# Designing a minibinder for a Rhizobium DUF4440 protein

The target is a DUF4440 domain-containing protein from Rhizobium.

Target sequence: MNRQTAETIIALEQCLHQPAIRTAQDRVTHLLAEDFIEFGSSGRIFDRQTTVAALAAETPSVPDERLETLDYVVKELAGEVVLITYRARRTGSWTGSIRETLRSSIWAFRDGRWQMIFHQGTIVPSA

Starting binder: DEEFFRRLRQRMRGPLSDDAYVAAVDDLTEYLMARERRRRGLAGIPPSQWSGALRREDRRLRRRFRRMAEEIVEEMMQQ

Every structure and binding outcome here is computed, and nothing has been measured.

## The first two helices and their connecting loop

What does R11Q/V22L do to the starting binder?

Prediction: The mutant ranks higher and becomes the baseline. Binder Val22, in helix 2, only grazes target Ser41, whereas the longer leucine rests against both Ser41 and Ile123. In helix 1, Gln11 brushes target Thr59, where arginine had no lasting contact. Better hydrophobic packing is a plausible cause, though the mutations are not separated.

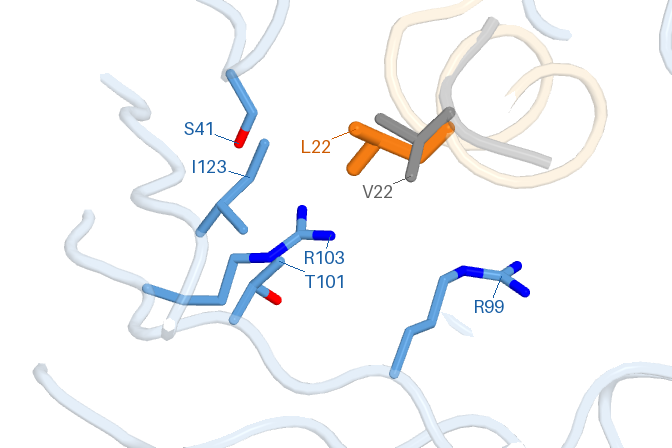
V22L, with the old side chain gray, the new one orange and target residues, including Ser41 and Ile123, blue. The close-ups each come from a single predicted structure, whose polar contacts are dashed; the text counts only contacts that most of the models share.

How does S17Y/Y21Q fare?

Prediction: It is computed to be highly unfavorable. In the baseline, the binder's loop residue Ser17 lies against target Ala54, hydrogen-bonds to Glu58 and bonds through its backbone to Arg44. Binder Tyr21 leans on target Ser42. The mutant cannot be placed reliably on the target, so its contacts are unknown.

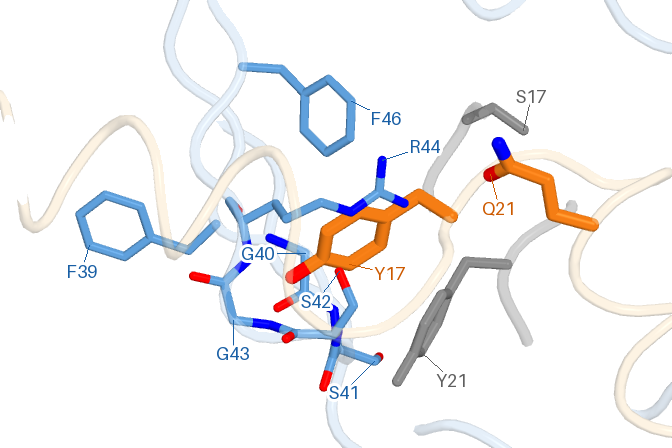
S17Y/Y21Q overlaid on the baseline pose, near target Ser41, Ser42, Arg44 and Phe46.

And S17M alone?

Prediction: This mutant also ranks far lower, with no dependable binding pose. Methionine cannot replace the serine hydroxyl's bond to target Glu58. Both replacements are also much larger than serine, suggesting that the site needs a small polar residue.

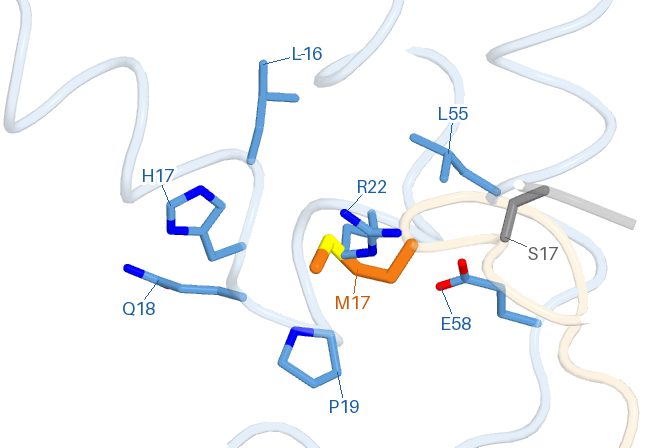
S17M overlaid on the baseline pose, near target Arg22, Leu55 and Glu58.

What follows from F4A/L22T?

Prediction: The pair is predicted to be severely damaging, leaving the binding pose uncertain. Alanine removes the ring that binder Phe4 sets against target Trp94, and threonine offers target Ser41 and Ile123 a shorter, more polar partner than leucine. Either loss could be responsible.

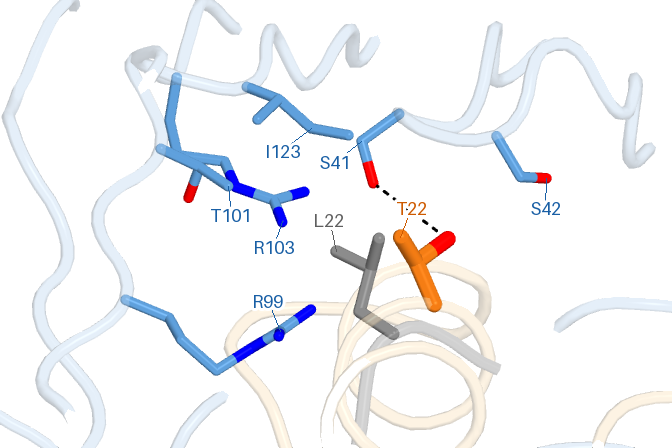
L22T beside target Ser41, Arg99 and Ile123.

## The flanks of the interface

Where does P15D/R59L stand against the baseline?

Prediction: It underperforms in silico. Binder Pro15 sits on the target's helical Ala53, Ala54 and Ala57, while aspartate only skims the last two. In helix 3, Leu59 meets target Ala127 more closely than arginine did. That gain may be outweighed by putting a charge on a nonpolar patch.

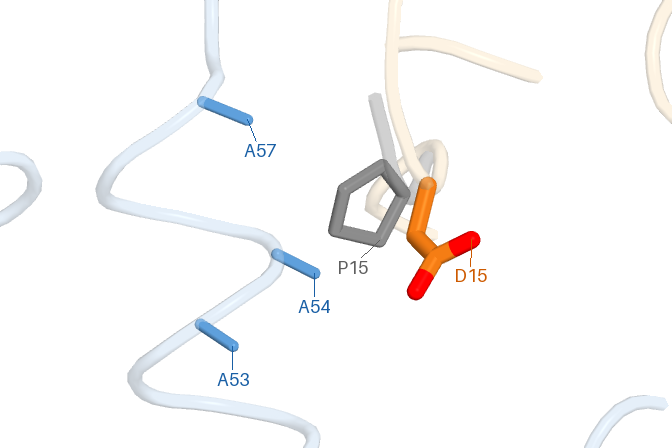
P15D beside target Ala53, Ala54 and Ala57.

What happens with Q11N/A23D?

Prediction: A much weaker binder is expected. Binder Ala23 lightly touches target Arg99, whereas Asp23 forms a salt bridge with Arg90. The shorter Asn11 loses touch with target Thr59. The pose shifts: binder Asp27 reaches target Ser93 and Trp94, but binder Ser17 loses its backbone bond to Arg44 and its packing against Ala54 and Glu58. The new contacts apparently cannot repay the disturbance to the loop.

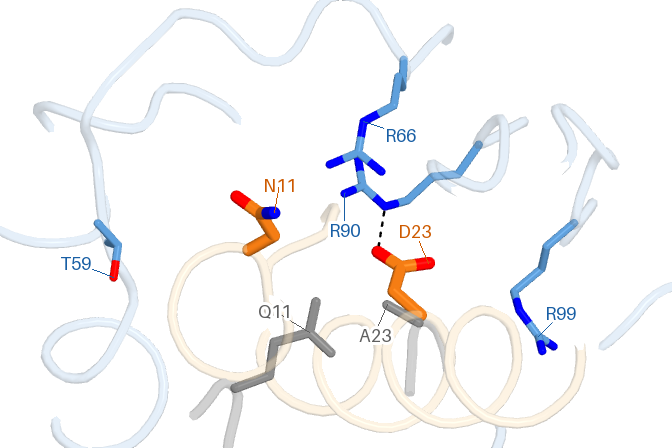
Q11N/A23D with target Thr59, Arg90 and Arg99.

What is the effect of the charge reversal E3R?

Prediction: It is predicted to be tolerated, ranking about level, and the baseline stays. Neither side chain at this helix 1 position holds a contact with the target. A hydrogen bond appears between binder Gln11 and target Ser61, without evident benefit.

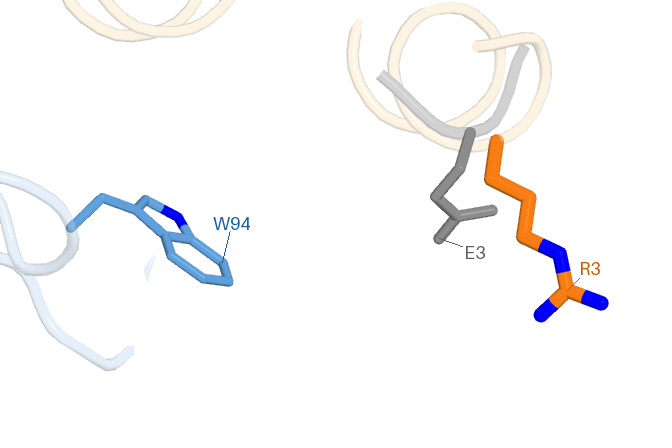
E3R near target Trp94.

How does D26A/D58M compare?

Prediction: The mutant outperforms the baseline in silico and replaces it. Binder Asp26 gives up its salt bridge with target Arg99, leaving an alanine in faint contact with Ser97 and Arg99. Binder position 58, in helix 3, engages the target in neither form. Meanwhile, binder Asp27 settles against target Trp94 and hydrogen-bonds to Thr95. Helix 2 may seat better this way, but neither mutation can be credited alone.

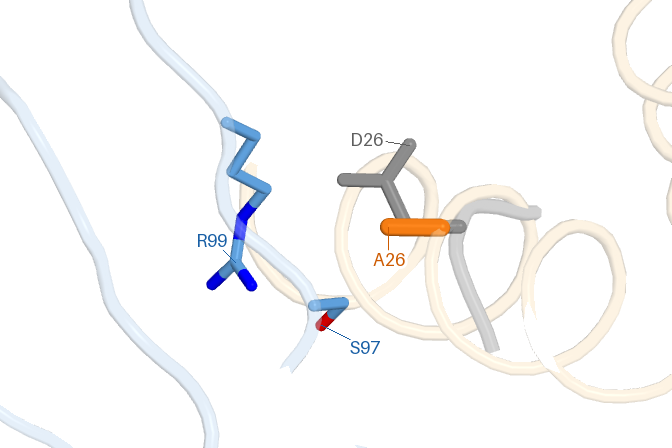
D26A beside target Ser97 and Arg99.

What does R66W bring to helix 3?

Prediction: It is computed to be favorable and is carried into the baseline. Binder Arg66 scarcely reaches target Ile123, while tryptophan lies against it. The broad ring probably covers this hydrophobic strand residue better than a flexible, charged chain. Here a single mutation accounts for the gain.

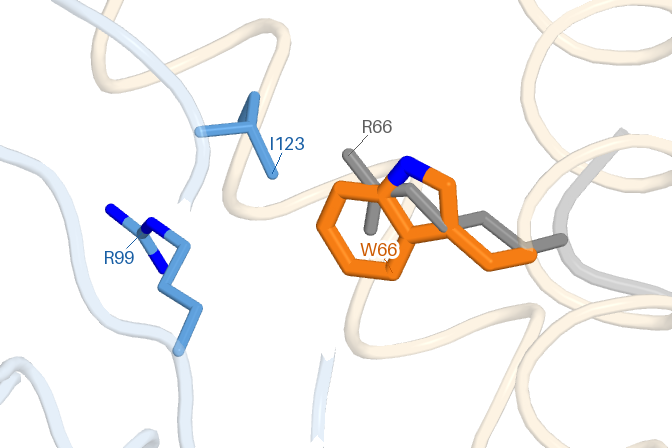
R66W beside target Arg99 and Ile123.

## Helix 1 and the start of helix 2

What comes of Q11R/P15K?

Prediction: This mutant ranks lower. Binder Gln11 now rests on target Trp94, and arginine keeps that contact while adding Ser61. Lys15, however, only skirts the target alanines, where proline fits against Ala54 and Ala57. As with aspartate, a charged residue seems a poor match there, although Arg11 may contribute.

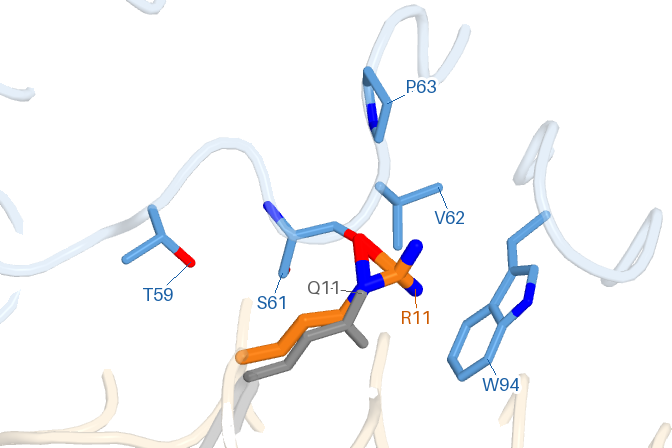
Q11R near target Thr59, Ser61 and Trp94.

How does the binder respond to R7L/D18Q?

Prediction: The pair is predicted to be damaging. Binder position 7 contacts target Trp94 as either arginine or leucine. Binder Asp18 hydrogen-bonds to the backbone and side chains of target Ser41 and Ser42, but glutamine retains only a bond to Ser41 and contact with Gly40. Binder Leu22 also leaves Ser41. Aspartate's fit to this loop seems worth its closeness to the target's like-charged Glu38.

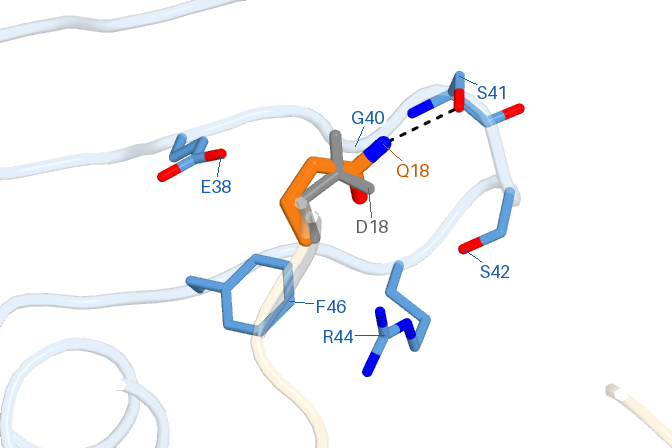
D18Q among target Glu38, Gly40, Ser41 and Ser42.

What about F4K/D19S?

Prediction: It ranks far lower, and no trustworthy pose emerges. Lysine replaces the binder ring that meets target Trp94. Serine removes the charge with which binder Asp19 bridges to target Arg22, Arg90 and Arg103. Losing those salt bridges is a likely cause, but the earlier mutant lacking Phe4 also fares badly.

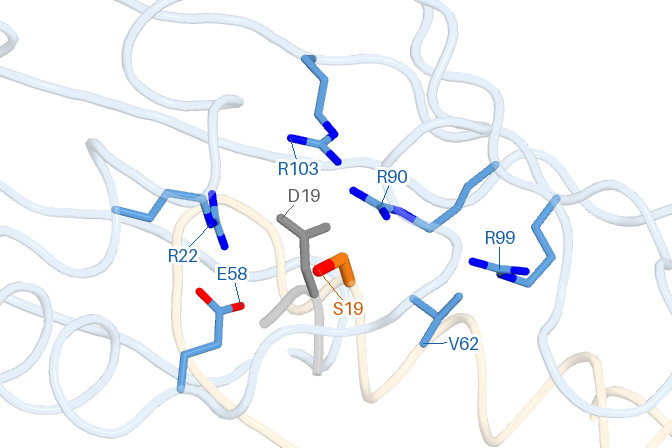
D19S among target Arg22, Arg90 and Arg103.

What changes with R7Y/D18H?

Prediction: The mutant underperforms by a wide margin in silico. Binder Tyr7 keeps the contact with target Trp94, but binder Leu8 and Gln11 lose theirs. His18 hydrogen-bonds to target Glu38 and Ser41 and touches Gly121, yet gives up Ser42. Binder Asp19 also loses its backbone bond to target Arg99. Both replacements for Asp18 abandon Ser42, which may matter, though each comes with a mutation at position 7.

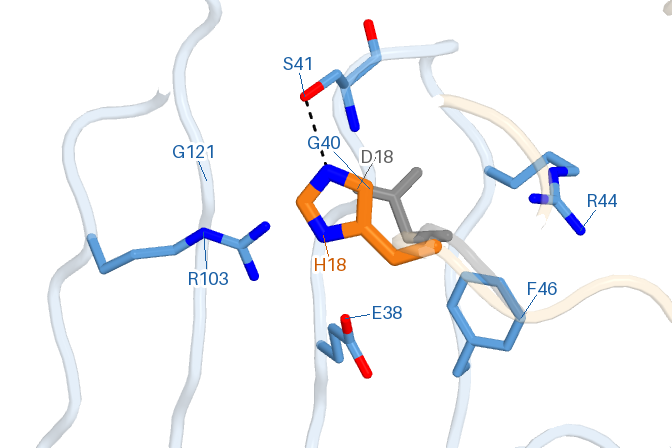
D18H among target Glu38, Gly40, Ser41 and Gly121.

## The loop, the middle of helix 2 and helix 3

What is the result of L16Y/L22F?

Prediction: It is computed to be strongly unfavorable. Binder Tyr16 preserves leucine's backbone bond to target Arg44 and adds packing there. Phe22 keeps target Arg99 and Ile123 but trades Ser41 for Thr101. Binder Gln11 leaves target Trp94, binder Pro15 leaves target Ala54, and binder Asp19 loses its backbone bond to target Arg99. The bulkier rings may be prying neighboring contacts apart.

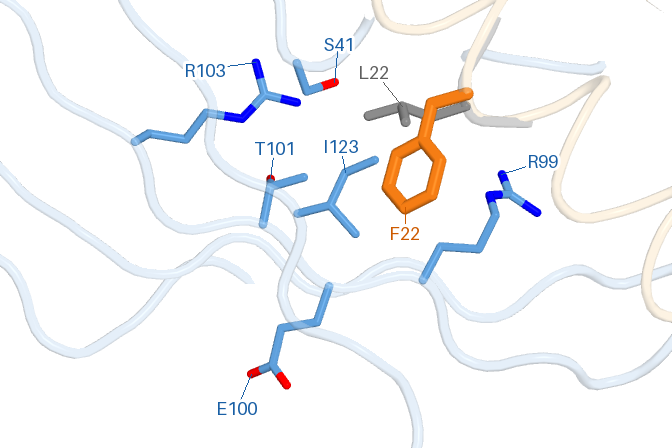
L22F beside target Ser41, Arg99, Thr101 and Ile123.

How does L16Y do by itself?

Prediction: A weaker binder is expected, though the drop is smaller. Tyrosine again lies against target Arg44, while binder Met77 loses that residue and binder Pro15 loses target Ala54. The ring seems to displace useful contacts. The comparison also suggests that Phe22 adds its own penalty in the double mutant.

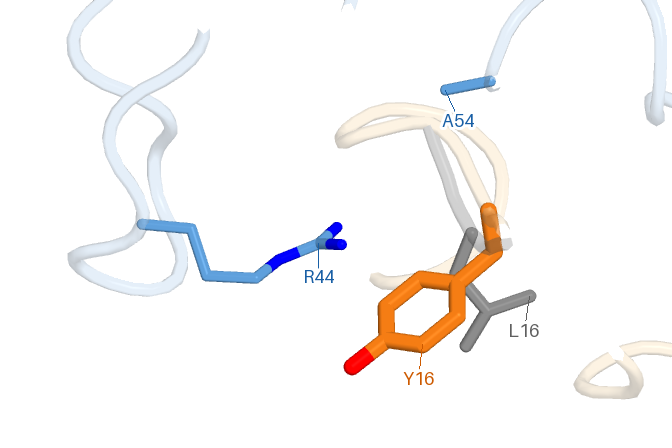
L16Y beside target Arg44 and Ala54.

Where does P15M/R63N land?

Prediction: It ranks lower than the baseline. Binder Met15 contacts target Ala53 and Ala54 instead of Ala54 and Ala57. Binder Arg63 hydrogen-bonds to the backbone of target Ser126, but the shorter asparagine merely brushes Pro125 and Ser126. Binder Gln11 also loses target Trp94, and binder Asp19 and Leu22 lose contacts with target Arg99. Even a nonpolar residue may be unable to replace proline's loop-shaping ring, although Asn63 clouds the comparison.

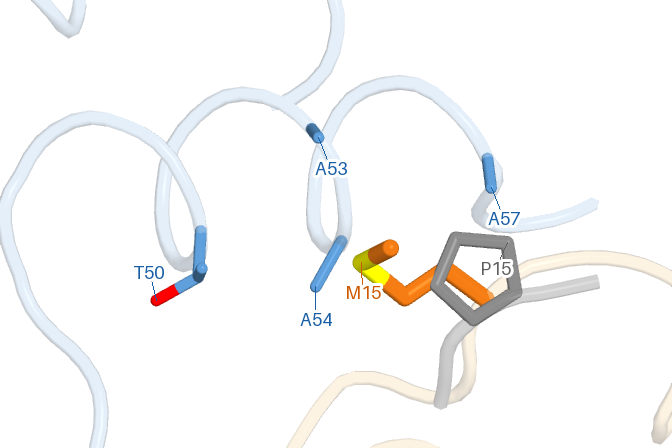
P15M beside target Ala53, Ala54 and Ala57.

What does L22D do?

Prediction: The mutation is computed to be unfavorable. Aspartate hydrogen-bonds to target Ser41 and stays against Arg99, but lacks leucine's contact with Ile123. Binder Trp66 loses Ile123 too, and binder Asp18 no longer nestles against Ser41. A new polar bond seems a poor exchange for hydrophobic cover over Ile123.

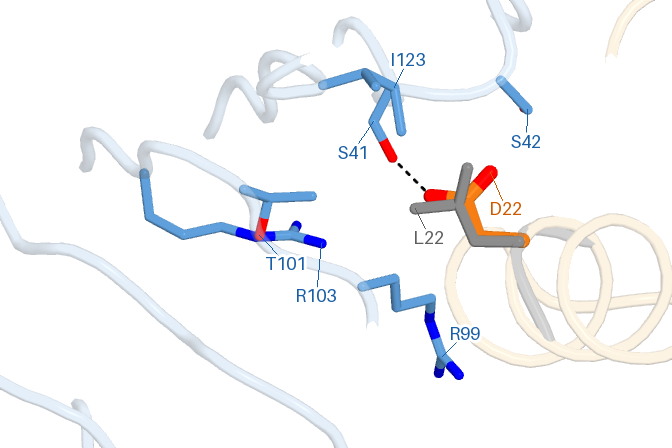
L22D beside target Ser41, Arg99 and Ile123.

How does R7A/R63E perform?

Prediction: It underperforms in silico. Binder Ala7 still contacts target Trp94, but Glu63 has no stable target partner, and binder Trp66 comes away from target Ile123. Glutamate cannot donate arginine's hydrogen bond to the Ser126 backbone. Both mutants lacking that bond decline, hinting that it helps hold helix 3, though neither isolates it.

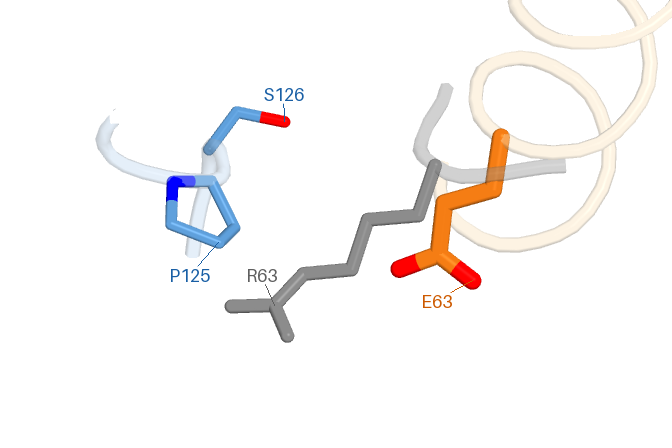
R63E near target Pro125 and Ser126.

What is the outcome of L22P/E74D?

Prediction: The pair is predicted to be very damaging, with no credible pose. Binder Glu74, in helix 3, has no persistent target contact to lose. Proline is the likelier cause, since it removes leucine's reach to target Ser41, Arg99 and Ile123 and tends to disrupt helices.

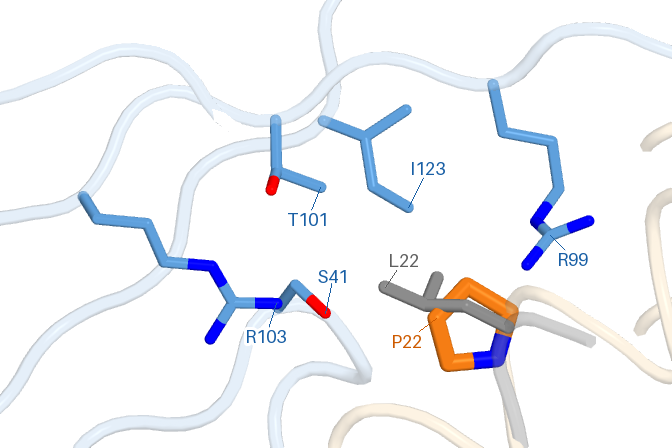
L22P near target Ser41, Arg99 and Ile123.

## The whole interface

The best design carries R11Q/V22L/D26A/D58M/R66W. It ranks far higher than the starting binder, and its interface is predicted with confidence.

Final binder: DEEFFRRLRQQMRGPLSDDAYLAAVADLTEYLMARERRRRGLAGIPPSQWSGALRREMRRLRRRFWRMAEEIVEEMMQQ

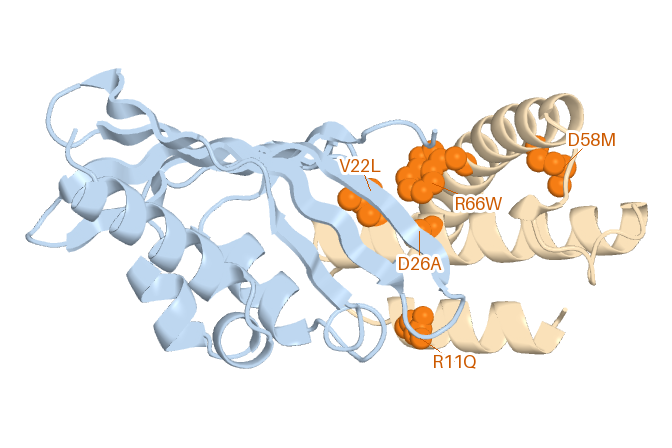
The final complex, with the target pale blue, the binder pale orange and side chains that differ from the start as orange spheres.

The predictions favor a compact polar core at the start of the binder's helix 2. It consists of a small Ser17 bonding to target Glu58 and Arg44, Asp18 fitting the target's Ser41–Ser42 loop, and Asp19 facing target Arg22, Arg90 and Arg103. The case for serine rests on a single mutation, while that for the aspartates comes from double mutants.

Around this core, they favor nonpolar cover. Binder Leu22 and Trp66 share target Ile123, Pro15 meets the target alanines, and Phe4 joins Arg7, Leu8 and Gln11 at target Trp94. At the edges, binder Asp27 bonds to target Thr95 and Ser97, and a long hydrogen-bond donor at binder position 63 appears useful for reaching the target's Ser126 backbone. Binder position 3 accepts either charge, and the salt bridge from position 26 is dispensable.

The predictions disfavor bulk at binder position 17, tyrosine at 16, replacing Pro15, and polar, aromatic or helix-breaking residues at 22. Added contacts, even salt bridges, tend not to help when they come at the expense of the loop's seating or the packing around target Ile123.